# Shaping a nanobody against DNA-3-methyladenine glycosylase II

The target is DNA-3-methyladenine glycosylase II from Alphaproteobacteria, a repair enzyme that removes alkylated bases from DNA.

Target sequence: MDRDTLRRGLDAVAEQDPQVAAGLALVGYPEPRLSDHGFATLLNIIISQQISKEAAASIRGRVEALYPSGTAAEFLTLSDENLRGAGFSRPKVAYARGLAEAIEDGRLDIAILAEMADDEAVAAITALKGFGRWSAEIYCMFALRREDLFPGEDIALQEAMRRLKGLESRPTAKHARALAAAWSPWRSPMAVFLWHYYRGAPQS

Starting nanobody: QLQLVESGGGLVQAGGSMRLSCAASRNIDKYSMGWHRQAPGKQRELVAKIGRRYTYYADSVKGRFTISRDNTKNTVYLQMNSLKVEDTAVYYCAASRGDSAEYYWGQGTQVTVSS

Co-folded model of the target and the binder:
């Protein structure tokens, strides 16, 4: 999400939502966040599952050295032993190979994801083993620059929403998505803001 | 380096038909091939795309346009029927690898639909 989109979207929401306006005054605007669109970014989502950022970065570095072209075809030349030696768990080996195979078989086309509507792109990514709705929405928000997605399963977003809206308990994913609908068409800027708000100490 | 050369454009009356061709400089078996168009003052838009296991059409052309490919000739086609004045644009052949968002582009061919 680039800086201009974040500011335009958050300002528009704040005009209509006093709680958001107060939150922006308290913690300020979030920093922009962008990802490249491609195989490597989808692979990095798999690598990063359920491990620290530092561990994920280490595994990513070892894997990238094993397939320097960055292509799905070259990735598929790697053995299970190569991937395990780089630090993949057995499920991650299966997910990563499944992703590369889907591309090489023509079941997934990275370029067409950018042409799809948000729900179509999310569905195409979640059809891959190892990708849930959260992972697909993260990809669409940051790699495909989609402005109206809200990853309602995210625990930090749910808790930030509880604090911002003054709710008695952390909302379910379904309830969080229902509340976020009021922020359309700027649900992605709001998600980025809520992550910032969740992490925020009082801002001066 | 993949090169794409379009042909078959020109002037046609509304309601008419036209077939565009795109010749590729190398084997296209592993590429997704497509046609995009750009009308004057408009952004370039996807018209149709054909991968190994799918076809895709913009809503504005569904039922009127058909994309096809002949991998033995490294050629992709766009059959355009029931042409409308709104179809007037420069038509570009495009190719992408399945693992990349990057497109290879042809130089374009003009299609002009007269009323």
């Amino acid at each position: 999400m680039d800086r201009d989109t974040l500011r335009r979207g958050l300002d528009a929401v704040a005009e209509q939502d006093p709680q958001v306006a107060a939150g922006l005054a308290l913690v300020g605007y979030p920093e922009p966040r962008l990802s490249d669109h491609g195989f490597a970014t989808l692979l990095n989502i798999i690598i990063s599952q359920q491990i620290s950022k530092e561990a994920a970065a280490s595994i990513r570095g070892r894997v990238e050295a094993l397939y320097p072209s960055g292509t799905a075809a070259e990735f598929l030349t790697l053995s299970d032993e190569n991937l395990r030696g780089a630090g993949f768990s057995r499920p991650k080996v299966a997910y990563a190979r499944g992703l590369a195979e889907a591309i090489e078989d023509g079941r997934l086309d990275i370029a067409i994801l950018a042409e799809m509507a948000d729900d179509e792109a999310v569905a195409a990514i979640t059809a891959l083993k190892g990708f849930g709705r959260w992972s697909a929405e993260i990809y669409c928000m940051f790699a495909l620059r989609r402005e109206d997605l809200f990853p309602g399963e995210d625990i930090a977003l749910q808790e930030a929403m509880r604090r911002l809206k003054g709710l008695e308990s952390r909302p379910t994913a379904k309830h969080a998505r229902a509340l976020a609908a009021a922020w359309s068409p700027w649900r992605s800027p709001m998600a980025v803001f809520l992550w910032h708000y969740y992490r925020g100490a009082p801002q001066s | 380096q993949l090169q794409l050369v379009e042909s078959g454009g020109g002037l046609v009356q509304a309601g008419g038909s036209m077939r565009l061709s795109c010749a590729a400089s190398r084997n296209i078996d592993k590429y997704s091939m497509g046609w995009h168009r750009q009308a004057p003052g408009k952004q370039r838009e996807l018209v149709a795309k054909i991968g190994r296991r799918y076809t895709y059409y913009a809503d504005s052309v569904k039922g009127r346009f058909t994309i096809s490919r002949d991998n033995t000739k490294n050629t992709v086609y766009l059959q355009m029927n029931s042409l409308k004045v709104e179809d007037t644009a420069v038509y570009y052949c495009a190719a992408s690898r399945g693992d990349s968002a990057e497109y290879y582009w042809g130089q374009g061919t003009q299609v002009t639909v007269s009323s």

The site is a patch of helices and loops where the target's acidic Glu104, Asp105, Asp109 and Glu115 lie alongside its nonpolar Ile110, Ala111 and Ile112. The nanobody meets it with its three binding loops, CDR1 to CDR3, and part of its framework. Numbering runs sequentially along each chain and follows no antibody scheme.

All structures and changes in binding here are computed predictions, with no measurement behind them. Each mutant is compared with the parent, meaning the best design so far. Residues belong to the nanobody unless marked as the target's.

## 1. Positions 49 and 54

Problem: In CDR2, Lys49 forms a salt bridge with target Asp109, and Tyr54 hydrogen-bonds to the same aspartate. Both lie against target Ile112. What happens with isoleucine in place of Lys49 and lysine in place of Tyr54?

Solution: The modelled interface improves, and this mutant becomes the parent. Ile49 rests on target Ile112 and Glu115, while Lys54 hydrogen-bonds to the backbone of target Arg107. Tyr56 gains contact with target Glu115 and Met116 and a hydrogen bond to target Glu120, though Asp99 loses contact with target Ile103. Better nonpolar packing may outweigh the lost salt bridge, but neither mutation can be credited alone.

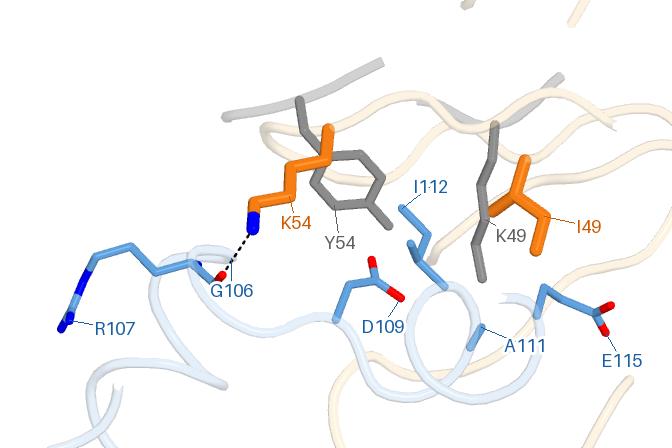
Isoleucine in place of Lys49 and lysine in place of Tyr54, with old side chains gray, new ones orange and target residues, including Arg107, Asp109 and Ile112, blue. These views use one predicted model apiece and draw its polar contacts as dashes; the text counts only contacts that most of the models share.

## 2. Position 98

Problem: Gly98 in CDR3 shares a backbone-to-backbone hydrogen bond with target Ile110. How does alanine in place of Gly98 fare?

Solution: It ranks far lower and is dropped. No reliable binding pose emerges, so the cause is uncertain. The added methyl group may lack room, or the loop may need backbone angles that glycine adopts most easily.

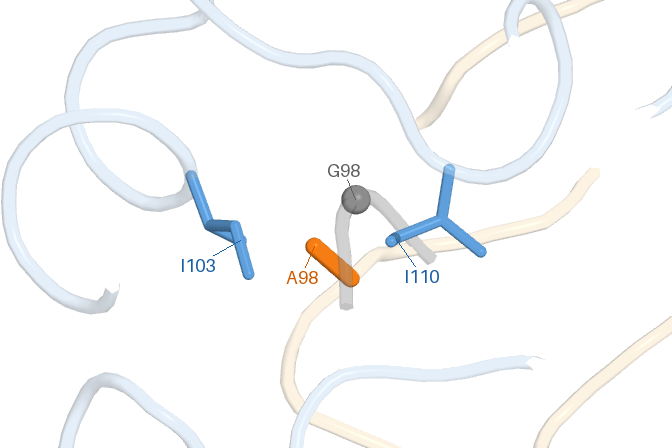
Alanine in place of Gly98, overlaid on the parent's pose near target Ile103 and Ile110.

## 3. Position 100

Problem: Ser100 in CDR3 only grazes target Ile110. What does isoleucine in place of Ser100 do?

Solution: The ranking is essentially unchanged, and the parent keeps serine. Ile100 brushes target His37 and Thr71, apparently burying too little of its nonpolar surface to matter.

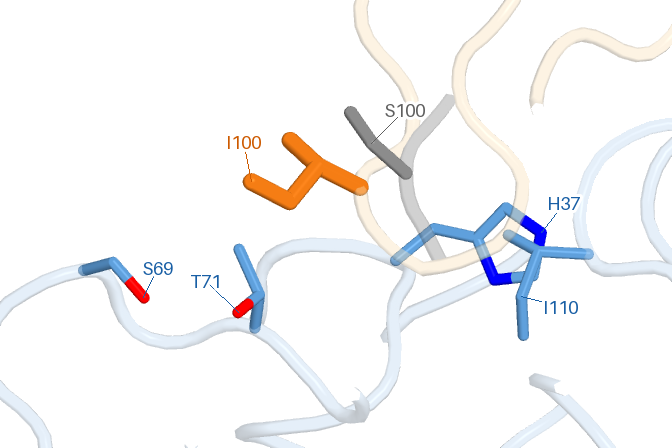
Isoleucine in place of Ser100, with target His37, Thr71 and Ile110.

## 4. Positions 54 and 99

Problem: Lys54 hydrogen-bonds to the backbone of target Arg107, and Asp99 in CDR3 sits near the like-charged target Glu104. What follows from aspartate in place of Lys54 and methionine in place of Asp99?

Solution: The pair is predicted to destabilize the complex severely and is discarded. The mutant cannot be placed with confidence. An aspartate in CDR2 may be repelled by the acidic site, or methionine may disturb CDR3, and the two effects cannot be separated.

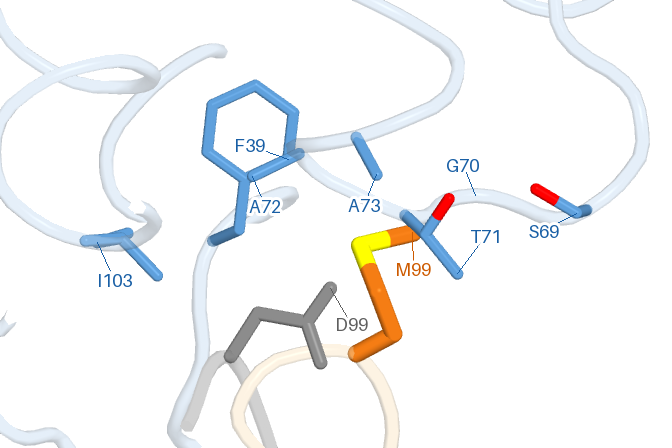
Methionine in place of Asp99, overlaid on the parent's pose near target Phe39, Ala72 and Ile103.

## 5. Position 51

Problem: Gly51 in CDR2 makes faint contact with target Asp109 and Ile112. What is the effect of leucine in place of Gly51?

Solution: The modelled interface deteriorates sharply, so glycine stays. There is no dependable pose to inspect, but leucine plausibly crowds the target or bends the loop. Light contact at a glycine need not mean spare room.

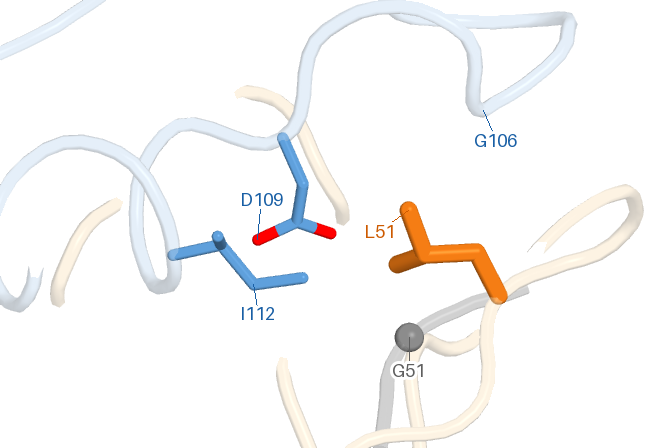
Leucine in place of Gly51, with target Gly106, Asp109 and Ile112.

## 6. Position 53

Problem: Arg53 in CDR2 hydrogen-bonds to the backbone of target Asp105 and lies against target Asp105 and Gly106, near the positive target Arg107. How does lysine in place of Arg53 compare?

Solution: It ranks higher and becomes the parent. Lys53 keeps the same contacts, and the differences lie elsewhere. Framework His36 gains a hydrogen bond to target Glu115, and Ile49 reaches target Ala111. Ile49 and Tyr56 leave target Glu115, and Lys54 loses its hydrogen bond. The slimmer lysine may let the nanobody settle differently, although its own contacts do not explain the gain.

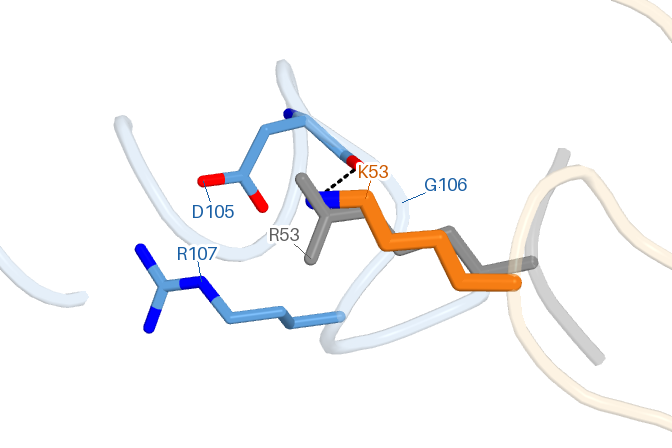
Lysine in place of Arg53, with target Asp105, Gly106 and Arg107.

## 7. Position 100

Problem: Ser100 now lightly touches target Ile110 and Ala111. What happens with phenylalanine in place of Ser100?

Solution: The mutant falls far below the parent and is set aside, with no trustworthy pose. Since isoleucine is tolerated in an earlier parent, the trouble may be the ring's size and rigidity more than its nonpolar character.

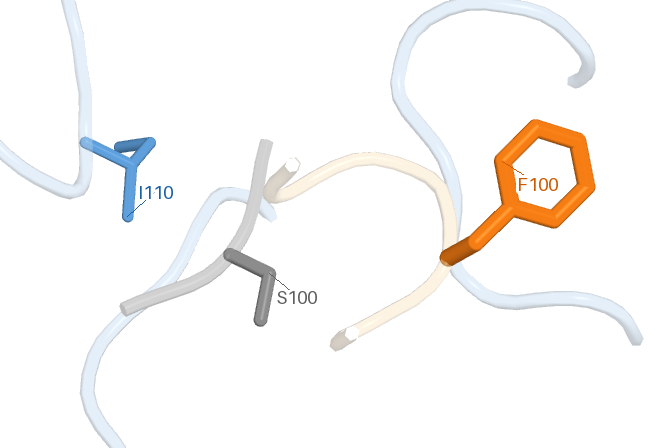
Phenylalanine in place of Ser100, overlaid on the parent's pose beside target Ile110.

## 8. Position 100

Problem: Given the same light contact with target Ile110 and Ala111, how does glycine in place of Ser100 fare?

Solution: Glycine is predicted to destabilize the complex greatly, and serine remains. The model finds no convincing placement. Serine's slight contacts hardly explain so large an effect, so glycine may be making CDR3 too flexible.

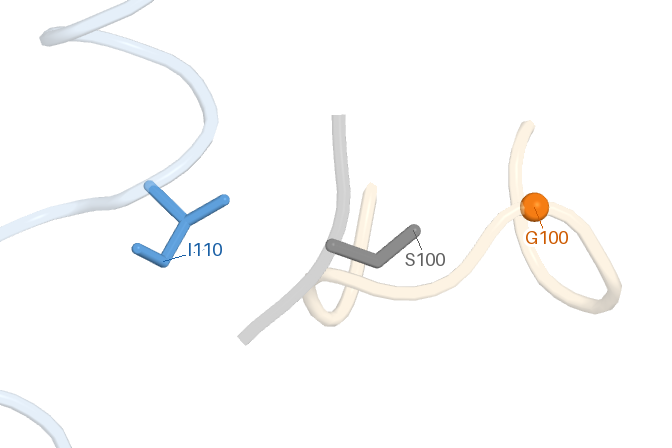
Glycine in place of Ser100, overlaid on the parent's pose beside target Ile110.

## 9. Positions 99 and 103

Problem: Asp99 lies near target Glu104, while Tyr103, also in CDR3, hydrogen-bonds to target Glu115. What comes of proline in place of Asp99 and alanine in place of Tyr103?

Solution: The modelled interface deteriorates badly, and neither mutation is kept. The binding geometry is unresolved. Proline restricts the backbone and removes its amide hydrogen, while alanine lacks tyrosine's ring and hydroxyl, so either or both could be responsible.

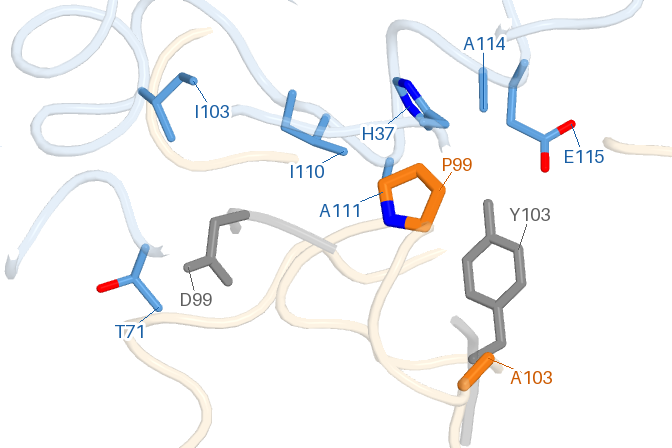
Proline in place of Asp99 and alanine in place of Tyr103, overlaid on the parent's pose near target Thr71, Ile103, Ala111 and Glu115.

## 10. Positions 52 and 56

Problem: In CDR2, Arg52 hydrogen-bonds to the backbone of target Ile103 and Glu104. Tyr56 lies against target Ile112, Met116 and Glu120, and hydrogen-bonds to that glutamate and the backbone of target Ala117. What do tyrosine in place of Arg52 and tryptophan in place of Tyr56 do?

Solution: Together they rank far lower, and the parent stands. No credible pose results. Tyrosine probably cannot reproduce arginine's hydrogen bonds, and tryptophan is bulkier than tyrosine and has no hydroxyl. Each mutation's share is unknown.

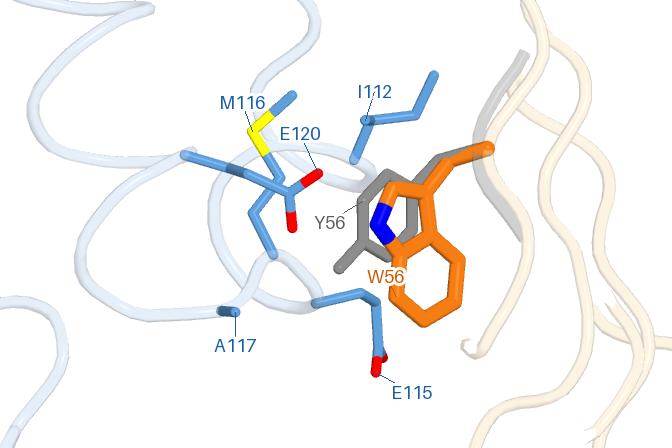
Tryptophan in place of Tyr56, overlaid on the parent's pose near target Ile112, Met116, Ala117 and Glu120.

## 11. Position 103

Problem: Tyr103 still hydrogen-bonds to target Glu115. What is the effect of glycine in place of Tyr103 alone?

Solution: It is predicted to destabilize the complex strongly, so tyrosine is retained. Gly103 makes no lasting contact, and hydrogen bonds also vanish from His36 to target Glu115 and from Arg52 to the backbone of target Ile103. Tyrosine seems to steady the wider interface, though glycine's flexibility may add to the loss.

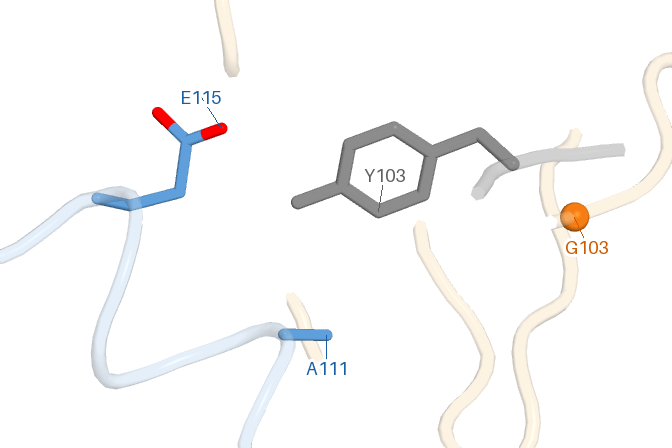
Glycine in place of Tyr103, with target Ala111 and Glu115.

## 12. Position 53

Problem: Lys53 touches target Asp105 and Gly106, hydrogen-bonds to that aspartate's backbone and sits near the like-charged target Arg107. How does leucine in place of Lys53 compare?

Solution: It ranks lower, and lysine stays. Leu53 rests against target Gly106 and Arg107 without the hydrogen bond. The contact shifts seen in mutant 6 reverse, and Arg52 loses its bond to target Ile103. A hydrogen-bond donor here appears to be worth more than relief from the neighbouring positive charge.

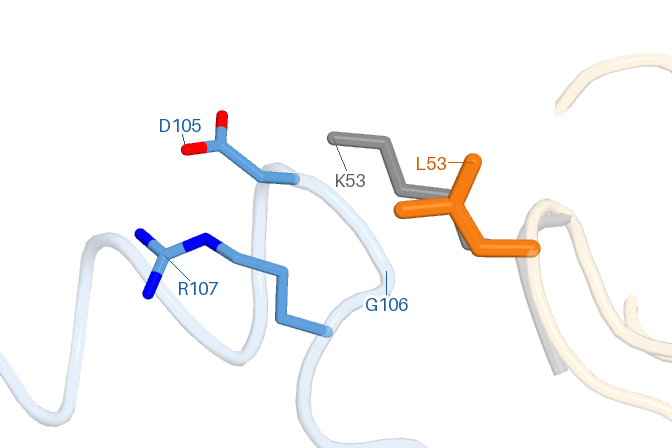
Leucine in place of Lys53, with target Asp105, Gly106 and Arg107.

## 13. Position 97

Problem: Arg97 in CDR3 has no persistent contact with the target. What happens with glutamate in place of Arg97?

Solution: The modelled interface improves, making this mutant the parent. Glu97 makes no steady contact either. Tyr56 regains contact with target Glu115, while Gly98 loses its backbone bond to target Ile110. These contacts do not clearly explain the gain, which may reflect a change in loop shape.

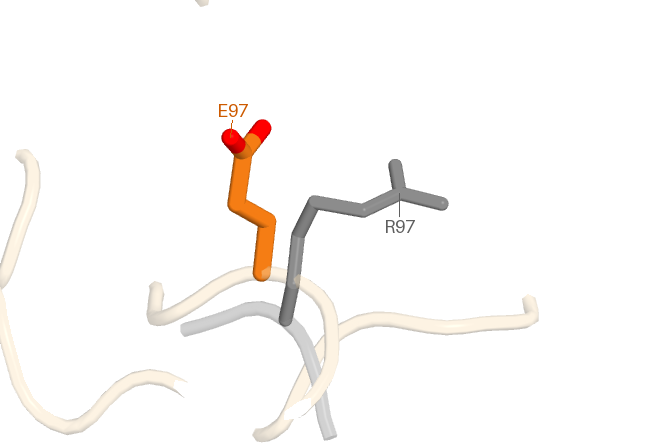
Glutamate in place of Arg97, with no target residue near enough to draw.

## 14. Position 54

Problem: Lys54 now lies against target Arg107. What does arginine in place of Lys54 do?

Solution: The two rank about level, so the parent keeps lysine. Arg54 hydrogen-bonds to the backbone of target Arg107, but either long, positive side chain seems to serve.

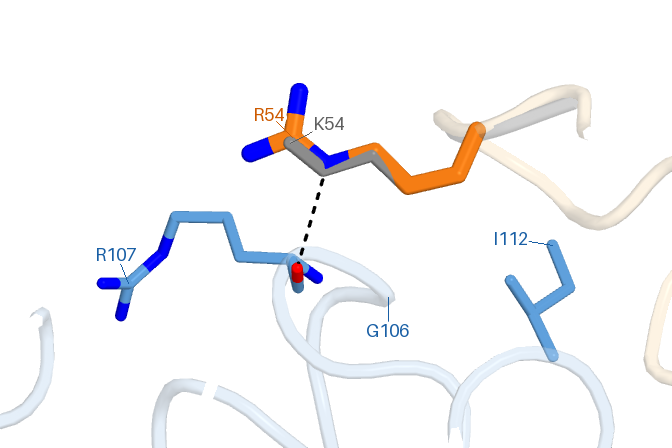
Arginine in place of Lys54, with target Gly106, Arg107 and Ile112.

## 15. Position 32

Problem: Ser32 in CDR1 hydrogen-bonds to target Asp109. How does lysine in place of Ser32 fare?

Solution: The modelled interface deteriorates steeply, and serine is kept. No well-defined pose is found. Lysine could in principle pair with the aspartate, but it is probably too long for a gap that serine already spans.

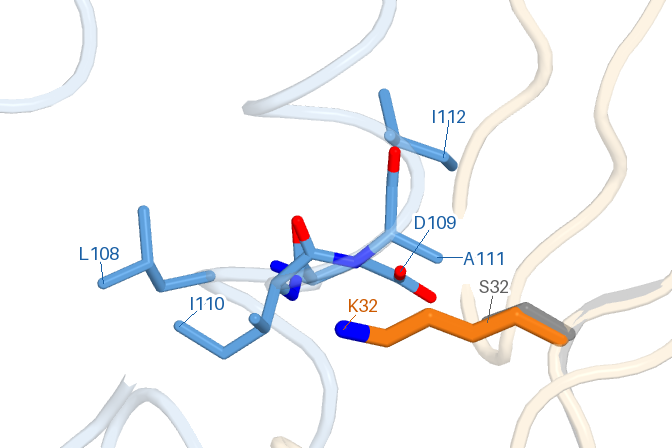
Lysine in place of Ser32, overlaid on the parent's pose near target Asp109, Ile110 and Ile112.

## What the target wants from a binder

The best design ranks far higher than the start and has a confidently predicted interface. It carries Ile49, Lys53, Lys54 and Glu97, from mutants 1, 6 and 13.

Final nanobody: QLQLVESGGGLVQAGGSMRLSCAASRNIDKYSMGWHRQAPGKQRELVAIIGRKKTYYADSVKGRFTISRDNTKNTVYLQMNSLKVEDTAVYYCAASEGDSAEYYWGQGTQVTVSS

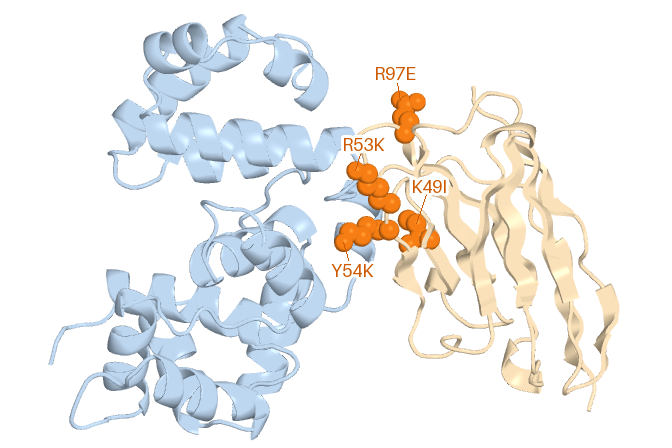
The whole final complex, with the target pale blue, the nanobody pale orange and side chains that differ from the start as orange spheres.

The predictions favor an interface carried largely by CDR2. Long, positive side chains at 52 to 54 follow the target from Ile103 to Arg107, with Arg52 and Lys53 donating hydrogen bonds to its backbone. Lysine ranks best of the residues tried at 53, while lysine or arginine suits 54. Nonpolar Ile49 and aromatic Tyr56 cover target Ile112, and the tyrosine also bonds to target Ala117 and Glu120.

Around this core, the predictions favor a small polar residue at 32 facing target Asp109, and tyrosine at 103, which joins His36 and Leu46 around target Glu115. Glutamate is preferred over arginine at 97 despite the acidic site, so overall charge is a poor guide.

They disfavor enlarging Gly51 or Gly98, putting lysine at 32 or leucine at 53, stripping the side chain from 103, and using phenylalanine or glycine at 100. Aspartate at 54 and the replacements at 52, 56 and 99 also call for caution, although that evidence comes only from paired mutations.